# A nanobody at the edge of a DUF5678 domain

The surface this binder covers consists of an exposed β-strand and the loops beside it. It belongs to a DUF5678 domain-containing protein from Planctomycetota, and the binder is a nanobody of 119 residues. Every structure and binding outcome described here is computed, not measured.

Target sequence: MDELLTTKEIEDRFAPDWVLIGEPQTDDEQRLLRGRVLFHSPDRDEVYRKAKELHLDRVAVRFLGTWPDDMALVL

Starting nanobody: QVQLVESGGGLVQPGGSLRLSCAASGSSVSLHNMGWYRQAPGEQRESVASMTTGGTTNYADSVKGRFTISRDNAKNTVALQMNSLKPEDTAVYYCHARRERPGEVMFYWGQGTQVTVSS

Folding the sequences together gives this model.
């Protein structure tokens, strides 16, 4: 994935997967605004493993699915 | 954007001490789980010390009692005091920050600082 996408574009294209986002651009409160999707998978562990392999200085991992209330607190 | 810059590395004799510092910009260290990792040539990067936002610390068994992680919110820095250094501590040391939100985690790494323990 070579382009910077807004969070809405990322959600539209990759839901309900977990996504690894490089070059994340954030607002003043570090909320993600846009980034480059480097990898995606329905499996969270696969995405975290990929993040470790890439050794990038700044990345975000984001879940694009829905959480049950109790699982939203685990991440 | 959040950026981490390590300093304080160098060459030291066995038994010596070094203090590493990680200066953060773009956000407060108090909002992040902070940590130090190290990587020796040919080895995987390993966690050395960590501190949660609440101040709870954790250390690798190999460094317990010798290394201390600390945080200075006013200077926006995290430090690693390394005492009783051994040749086995030779590695590149990386500052790491992690900020978690529901469904989202931001990870940040510094560029690393070399620590060499040799006579």
């Amino acid at each position: 994935m070579d382009e910077l996408l807004t969070t809405k574009e990322i959600e539209d294209r990759f839901a309900p997967d977990w996504v690894l986002i490089g070059e994340p651009q954030t607002d003043d409160e570090q909320r993600l605004l846009r980034g480059r999707v480097l990898f995606h998978s329905p499996d969270r562990d696969e995405v975290y493993r990929k993040a470790k392999e890439l050794h990038l200085d700044r990345v975000a991992v984001r879940f694009l699915g829905t959480w049950p209330d109790d699982m939203a607190l685990v991440l | 954007q959040v950026q981490l810059v390590e300093s304080g590395g160098g060459l030291v004799q066995p038994g010596g001490s070094l203090r590493l510092s990680c200066a953060a910009s773009g956000s407060s260290v108090s909002l992040h789980n902070m940590g130090w990792y190290r990587q020796a040539p040919g080895e995987q990067r390993e966690s050395v010390a960590s501190m949660t936002t609440g101040g709870t610390t954790n250390y690798a068994d190999s460094v317990k009692g010798r290394f201390t992680i600390s945080r200075d919110n006013a200077k926006n820095t995290v430090a690693l005091q390394m005492n009783s250094l051994k040749p086995e501590d030779t590695a590149v040391y990386y500052c790491h920050a992690r900020r978690e939100r529901p469904g989202e985690v931001m990870f940040y790494w510094g560029q690393g600082t070399q620590v060499t323990v040799s006579s």

Residues are numbered sequentially along each chain, without an antibody numbering scheme.

In the starting model, the binder's CDR3 loop lies along the target strand. Binder residues Gly103, Val105, Phe107 and the framework's Trp109 form backbone hydrogen bonds with target Phe63, Val61, Val59 and Asp57, respectively. Other binder side chains gather around Gln30 in a neighboring target loop. Each variant is built on the best design so far and compared with it.

## CDR1 and the flanks of the strand

Leu31Pro alters a CDR1 residue that has no lasting contact with the target. The substitution makes for an essentially unchanged binder in the prediction and is not kept. Proline also stays clear of the target, and small contact shifts in CDR3 bring no net benefit.

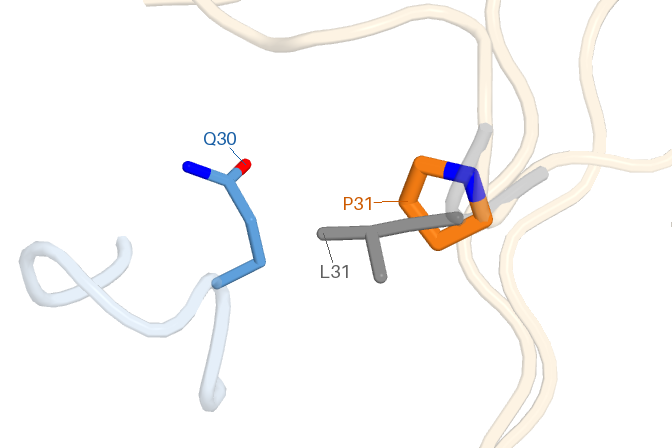
Leu31Pro and target Gln30, with the old side chain in gray, the new one in orange and target residues in blue. The close-ups each come from a single predicted structure, whose polar contacts are dashed; some don't hold up in repeat predictions, and the text doesn't count them.

Ser27Lys/Tyr108His replaces two binder residues that hydrogen-bond to target Gln30; the tyrosine also rests against target Arg58. Introduced together, they are a predicted setback for binding, and the starting design stands. The model cannot place this variant reliably, so neither substitution can be singled out.

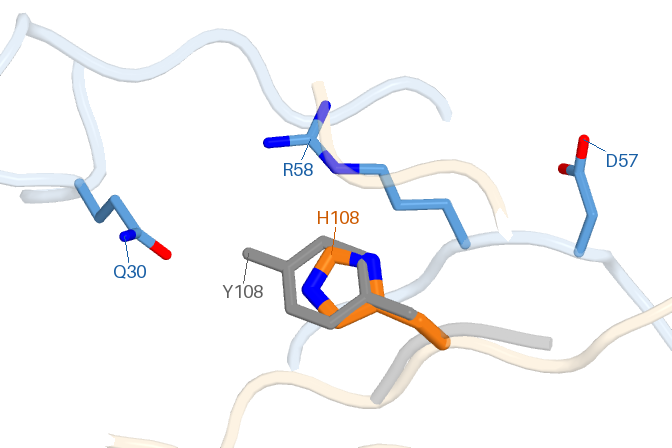
Tyr108His with target Gln30, Asp57 and Arg58.

Glu104Asp shortens the CDR3 side chain that forms a salt bridge with target Arg62. Its computed effect on binding is a reduction, and it is dropped. No dependable bound arrangement emerges. Aspartate retains the charge but lacks one methylene group, which suggests that reach matters here.

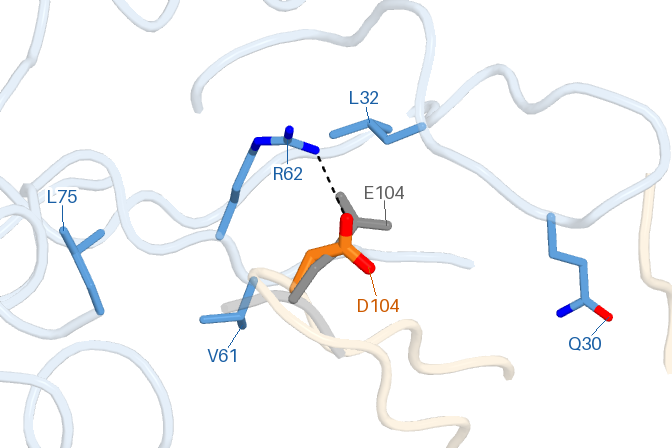
Glu104Asp with target Leu32, Val61 and Arg62.

## CDR2 and the approach to the target loop

Thr56Ile/Arg98Thr changes a residue in CDR2 and another in CDR3, neither in steady contact with the target. The pair makes for a better predicted binder and is carried forward. The new side chains remain off the interface, while binder Met106 gains contact with target Thr26 and binder Phe107 with target Tyr48. Those same contacts appear with Leu31Pro to no advantage, so they do not explain the gain.

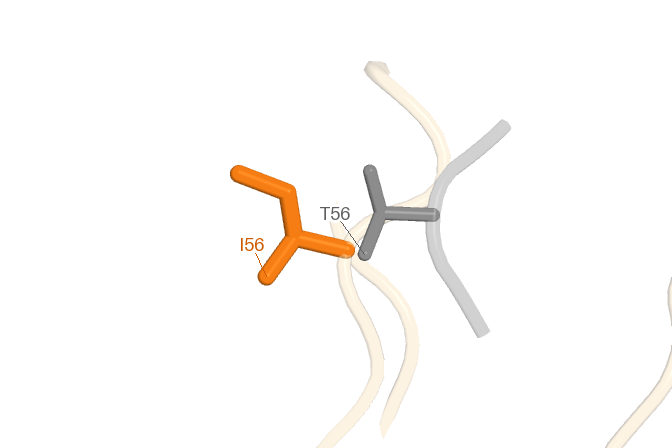
Thr56Ile, with no target residue near enough to be drawn.

Arg101His replaces a binder arginine that hydrogen-bonds to the backbone of target Glu29 and Gln30 and lies against target Arg31, close to its positive charge. The substitution is a large improvement for modelled binding and joins the best design so far.

Histidine keeps the bond to Glu29 and the contact with Arg31. Binder Arg99 now also bonds to the Glu29 backbone, and binder Glu104 and Val105 settle against target Arg62 and Leu75, although binder His32 and Tyr108 lose their bonds to Gln30. The likely benefit is relief of repulsion, since a mostly neutral ring can sit beside an arginine more comfortably than another cation can.

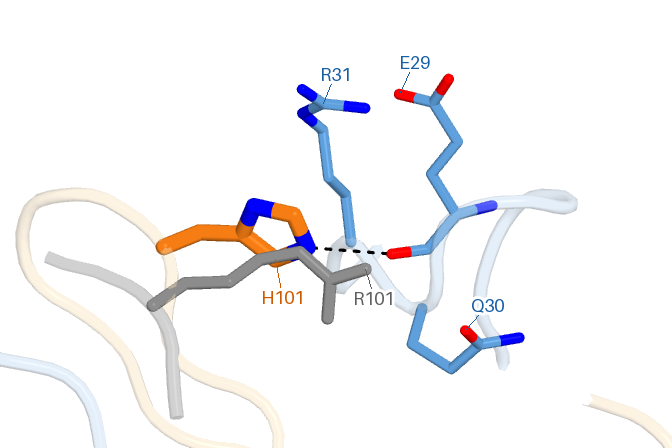
Arg101His with target Glu29, Gln30 and Arg31.

## CDR3 between the loop and the strand

Glu100Lys/Val105Met changes two binder residues that touch target Leu75; the valine also pairs its backbone with target Val61. The predicted effect on binding is a reduction, and the pair is set aside. Met105 preserves the backbone pairing, but neither new residue holds on to Leu75, and binder Arg99 and Tyr108 lose their close fit against target Gln30. The reversed charge, the longer side chain at 105, or both could be responsible.

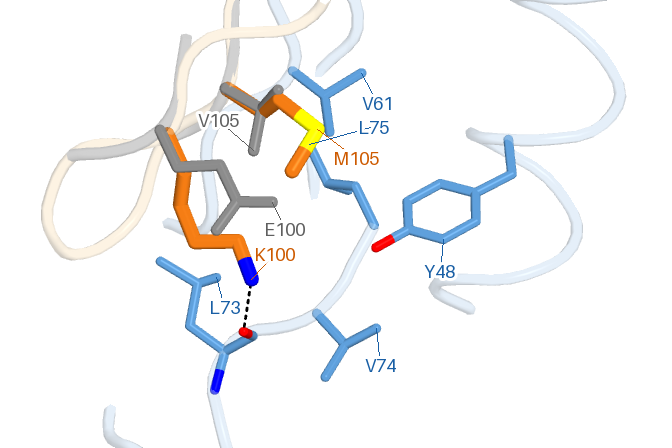
Glu100Lys/Val105Met with target Tyr48, Val61 and Leu75.

In Arg99Asn/Phe107Ala, the original arginine hydrogen-bonds to target Gln30 and the Glu29 backbone, while the phenylalanine lies against target Tyr48, Val59 and Val61. The combination makes for a worse binder by prediction and is not retained. Asn99 still touches Gln30 but forms neither bond, and Ala107 keeps only the backbone link to Val59. Losing either the polar anchoring or the ring's cover of a hydrophobic patch could account for the decline.

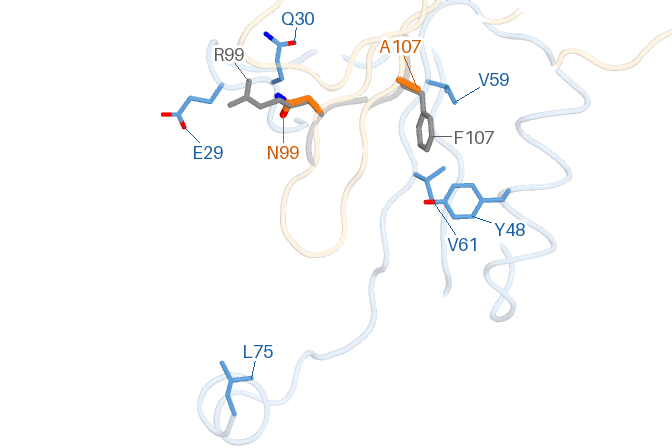
Arg99Asn/Phe107Ala with target Glu29, Gln30, Tyr48, Val59 and Val61.

Ser27Thr/Arg99Phe replaces that same arginine along with the CDR1 serine that bonds to target Gln30. In the model this is a setback for binding, so both original residues stay. Threonine preserves the serine's hydrogen bond, whereas phenylalanine merely leans on Gln30 and has no side-chain donor. That makes position 99 the likelier cause, though its effect is not isolated.

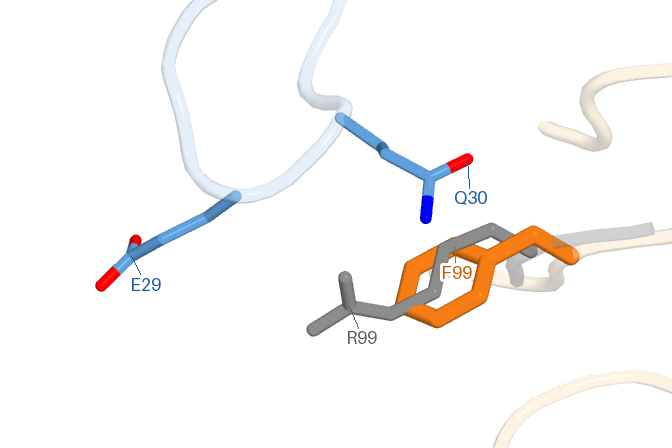
Arg99Phe with target Glu29 and Gln30.

Glu100Val changes only the binder glutamate that touches target Leu75. Its expected effect on binding is about neutral, and it is not adopted. Valine makes no steady contact with the target, so both the charge and the Leu75 contact seem dispensable. This casts some suspicion on Val105Met in the earlier pair, although lysine at 100 could carry a cost that valine does not.

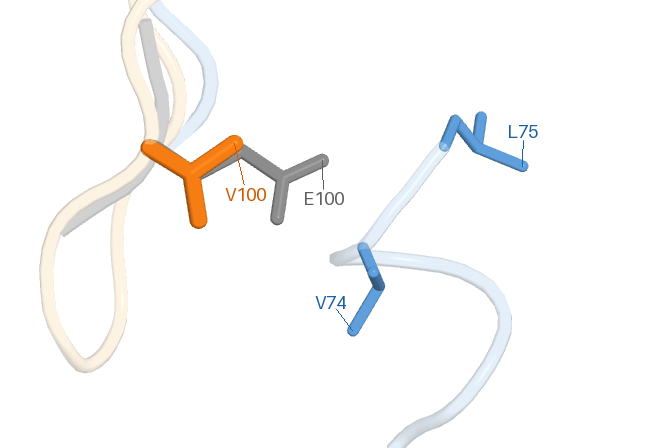
Glu100Val with target Val74 and Leu75.

## The paired strand and its neighbors

Gly103Ala adds a methyl group where the binder's backbone bonds to target Phe63. It makes for a far worse predicted binder and is discarded. The complex has no reliable modelled arrangement. Glycine can adopt backbone angles that are costly for other residues, and CDR3 may need that freedom as it joins the strand.

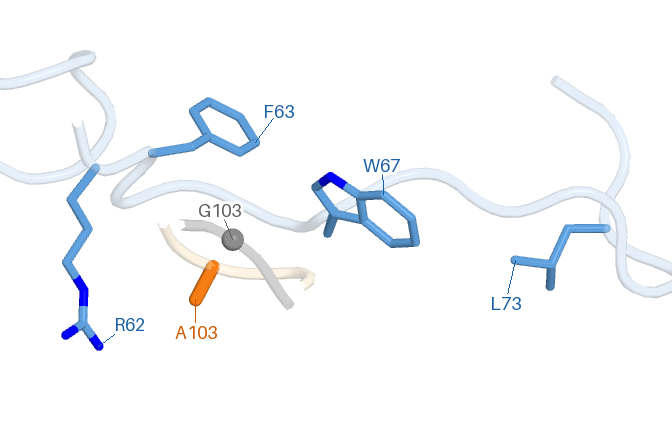
Gly103Ala with target Arg62, Phe63 and Trp67.

Met106Asn replaces a binder side chain nestled among target Pro24, Thr26, Gln30 and Ala60. The substitution is a large setback for computed binding, and methionine stays. Asparagine finds a hydrogen bond to the Gln30 backbone but gives up methionine's nonpolar contacts. A short polar group is probably a poor exchange for a flexible chain that fills the space between loop and strand.

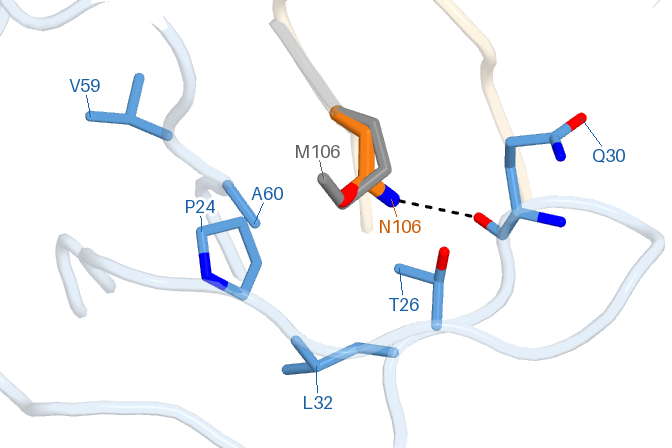
Met106Asn with target Pro24, Thr26, Gln30 and Ala60.

Glu104Asp/Val105Trp alters adjacent binder residues. The glutamate now bridges to target Arg62, touches target Leu32 and bonds to its backbone; the valine pairs with target Val61 and touches Leu75. The predicted effect is a large reduction in binding, and neither substitution is kept. The binder's placement becomes uncertain. Aspartate alone was already unfavorable in the starting design, and tryptophan's bulk may add to the difficulty.

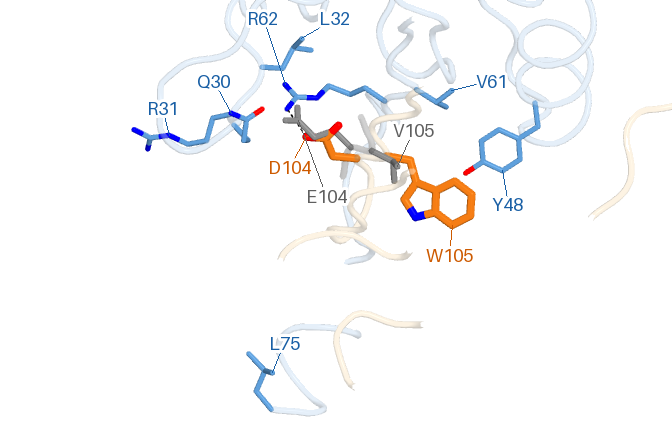
Glu104Asp/Val105Trp with target Leu32, Val61, Arg62 and Leu75.

Gly103Arg puts a long, charged side chain on the binder residue paired with target Phe63. It makes for a worse binder in the model and is not carried forward. Arginine nevertheless maintains the pairing and adds a hydrogen bond to the backbone of target Gly65. Because it fares less badly than alanine, size alone cannot explain the preference for glycine. The added bond may partly repay a conformational cost.

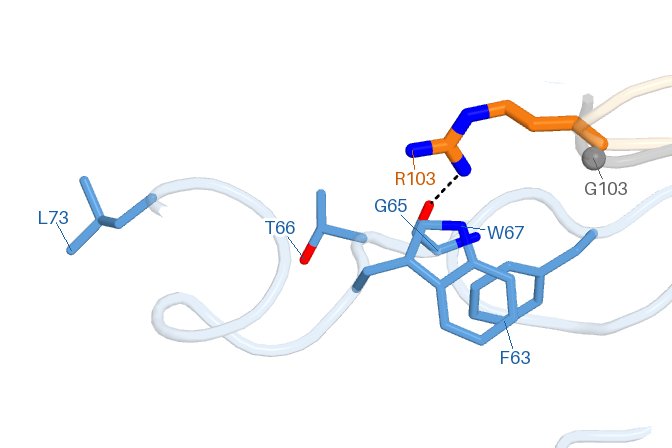
Gly103Arg with target Phe63, Gly65 and Trp67.

## Around Gln30 and Ala60 of the target

Ser27Ala/His32Trp changes two CDR1 residues: the serine hydrogen-bonded to target Gln30 and a histidine that only grazes it. The pair is a large predicted setback for binding and is left behind. Alanine cannot form the serine's bond, and tryptophan finds no steady contact. Binder Arg99 also loses its bonds to target Glu29 and Gln30, which suggests that the disturbance spreads from CDR1 into CDR3.

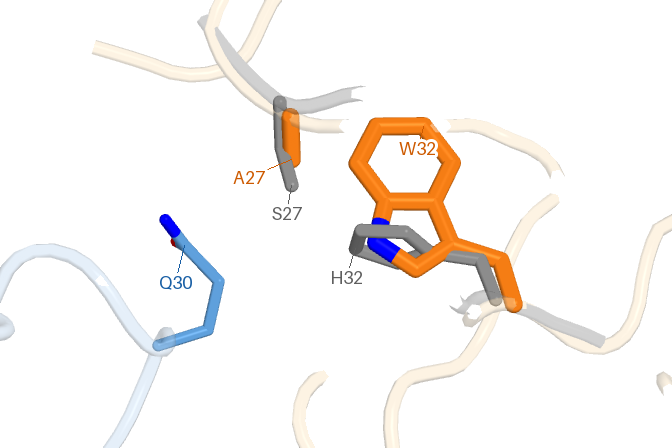
Ser27Ala/His32Trp with target Gln30.

Arg99Lys/Met106Arg replaces the binder arginine bonded to target Glu29 and Gln30 and the methionine that reaches target Pro24 and Ala60. The computed effect on binding is a large reduction, and the best design so far stands. No trustworthy complex is obtained. A charge in methionine's largely nonpolar niche is a plausible cause, in keeping with Met106Asn, but lysine may also fail to reproduce arginine's bonds.

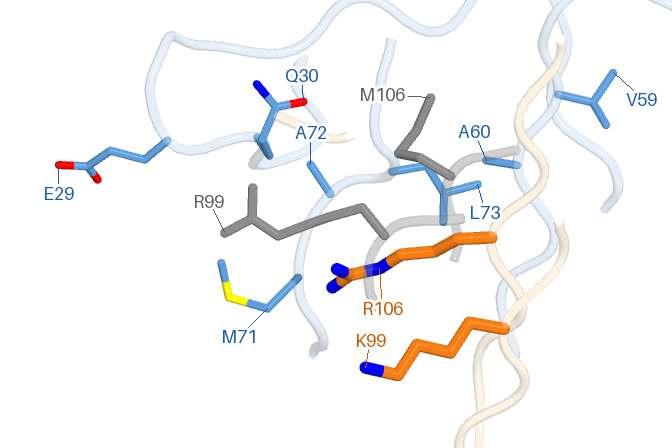
Arg99Lys/Met106Arg with target Glu29, Gln30, Val59 and Ala60.

Gly103Ile/Met106Tyr changes the glycine paired with target Phe63 and the methionine lodged between target loop and strand. The two make for a far worse predicted binder and are dropped. The model gives no dependable placement. Each position has already proved sensitive on its own, so either the branched isoleucine or the rigid tyrosine ring could be enough.

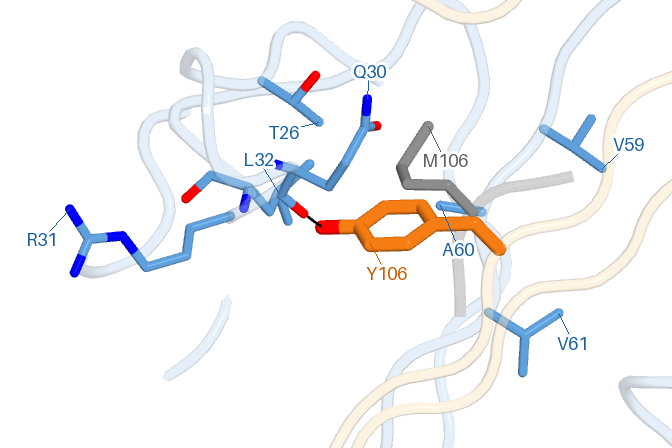
Met106Tyr with target Thr26, Gln30, Leu32 and Ala60.

## The strand from Arg58 to Arg62

Val105Thr/Tyr108Asp replaces the binder valine that touches target Leu75 and the tyrosine that lies against target Gln30 and Arg58. This is a setback for modelled binding, and the pair is not kept. Thr105 retains the backbone bond to target Val61 but loses Leu75. Asp108 forms a salt bridge with Arg58, while binder Ser27 and Arg99 lose their bonds to Gln30. An exposed ion pair may be worth too little to offset these losses, or threonine may be too polar for its surroundings.

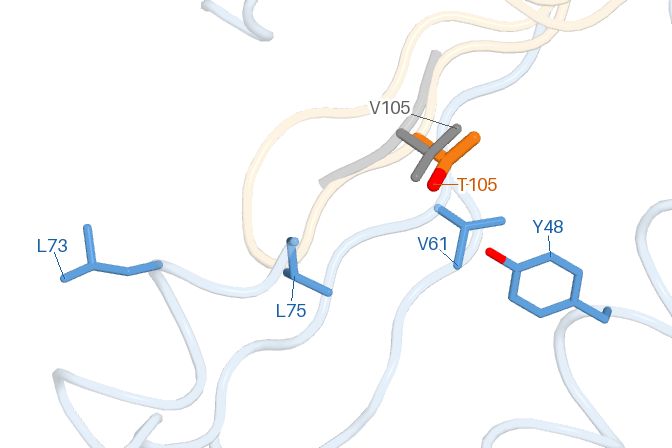
Val105Thr with target Tyr48, Val61 and Leu75.

Glu104Leu/Val105Tyr removes the binder carboxylate that engages target Arg62 and Leu32 and enlarges the residue paired with target Val61. The expected effect on binding is a large reduction, and both substitutions are discarded. The bound position is again unresolved. Leucine cannot supply a salt bridge, and tyrosine may crowd the strand, but their contributions cannot be separated.

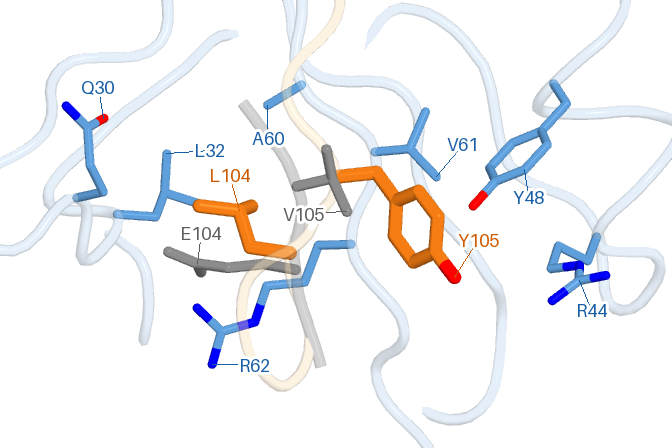
Glu104Leu/Val105Tyr with target Leu32, Tyr48, Val61 and Arg62.

Phe107His/Tyr108Leu changes the binder ring that covers target Tyr48, Val59 and Val61, along with the tyrosine beside target Gln30 and Arg58. The pair makes for a better predicted binder and is carried forward.

His107 gives up Val61 but keeps the backbone pairing with Val59, still touches Val59 and Tyr48, and adds a hydrogen bond to Tyr48. Leu108 rests against Arg58 alone. Binder His32 regains its bond to Gln30 as Ser27 and Arg99 lose theirs, and Arg99 moves against target Glu29. A ring that both covers and bonds to the tyrosine is a plausible source of the gain, though leucine may contribute too.

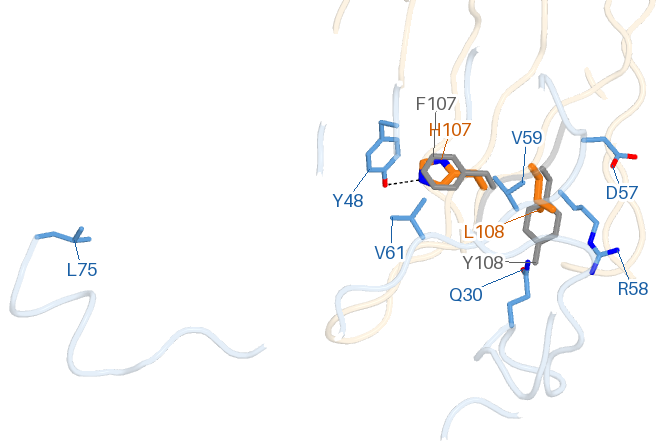
Phe107His/Tyr108Leu with target Tyr48, Arg58, Val59 and Val61.

## The assembled interface

The best design overall carries Thr56Ile/Arg98Thr/Arg101His/Phe107His/Tyr108Leu. It is predicted to bind far better than the starting nanobody, and its interface is modelled with confidence. The framework also takes part, with binder Gln1 hydrogen-bonding to target Arg58 and binder Arg45 to target His55.

Final nanobody: QVQLVESGGGLVQPGGSLRLSCAASGSSVSLHNMGWYRQAPGEQRESVASMTTGGITNYADSVKGRFTISRDNAKNTVALQMNSLKPEDTAVYYCHATREHPGEVMHLWGQGTQVTVSS

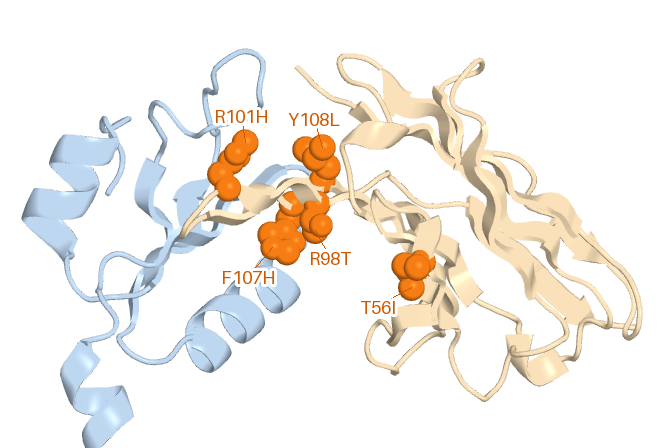
The whole final complex, with the target in pale blue, the binder in pale orange and side chains that differ from the start as orange spheres.

## What the target asks of a binder

The predictions favor a CDR3 that pairs its backbone with the target strand through binder positions 103, 105, 107 and 109. The clearest side-chain preferences in the binder are glycine at 103, a full-length glutamate at 104 to reach target Arg62, methionine at 106 to fill the space by target Pro24 and Ala60, and histidine in place of arginine at 101 beside target Arg31.

Evidence from paired substitutions is less direct. It favors arginine at binder position 99 for the target's Glu29 backbone, a compact nonpolar valine at 105, and histidine at 107 against target Tyr48 together with leucine at 108. Target Gln30 keeps a hydrogen-bond partner, though which binder residue supplies it can change. Binder positions 31 and 100 tolerate the single substitutions tried, while Ile56 and Thr98 help as a pair for reasons the contacts do not reveal.

The predictions argue against a positive charge next to target Arg31, any of the tested replacements for binder Gly103, a shortened or missing acid at 104, bulky rings at 105, and polar or charged groups at 106. They also give little reason to trade an existing fit for a new hydrogen bond or salt bridge, since several variants gain one and still fare worse.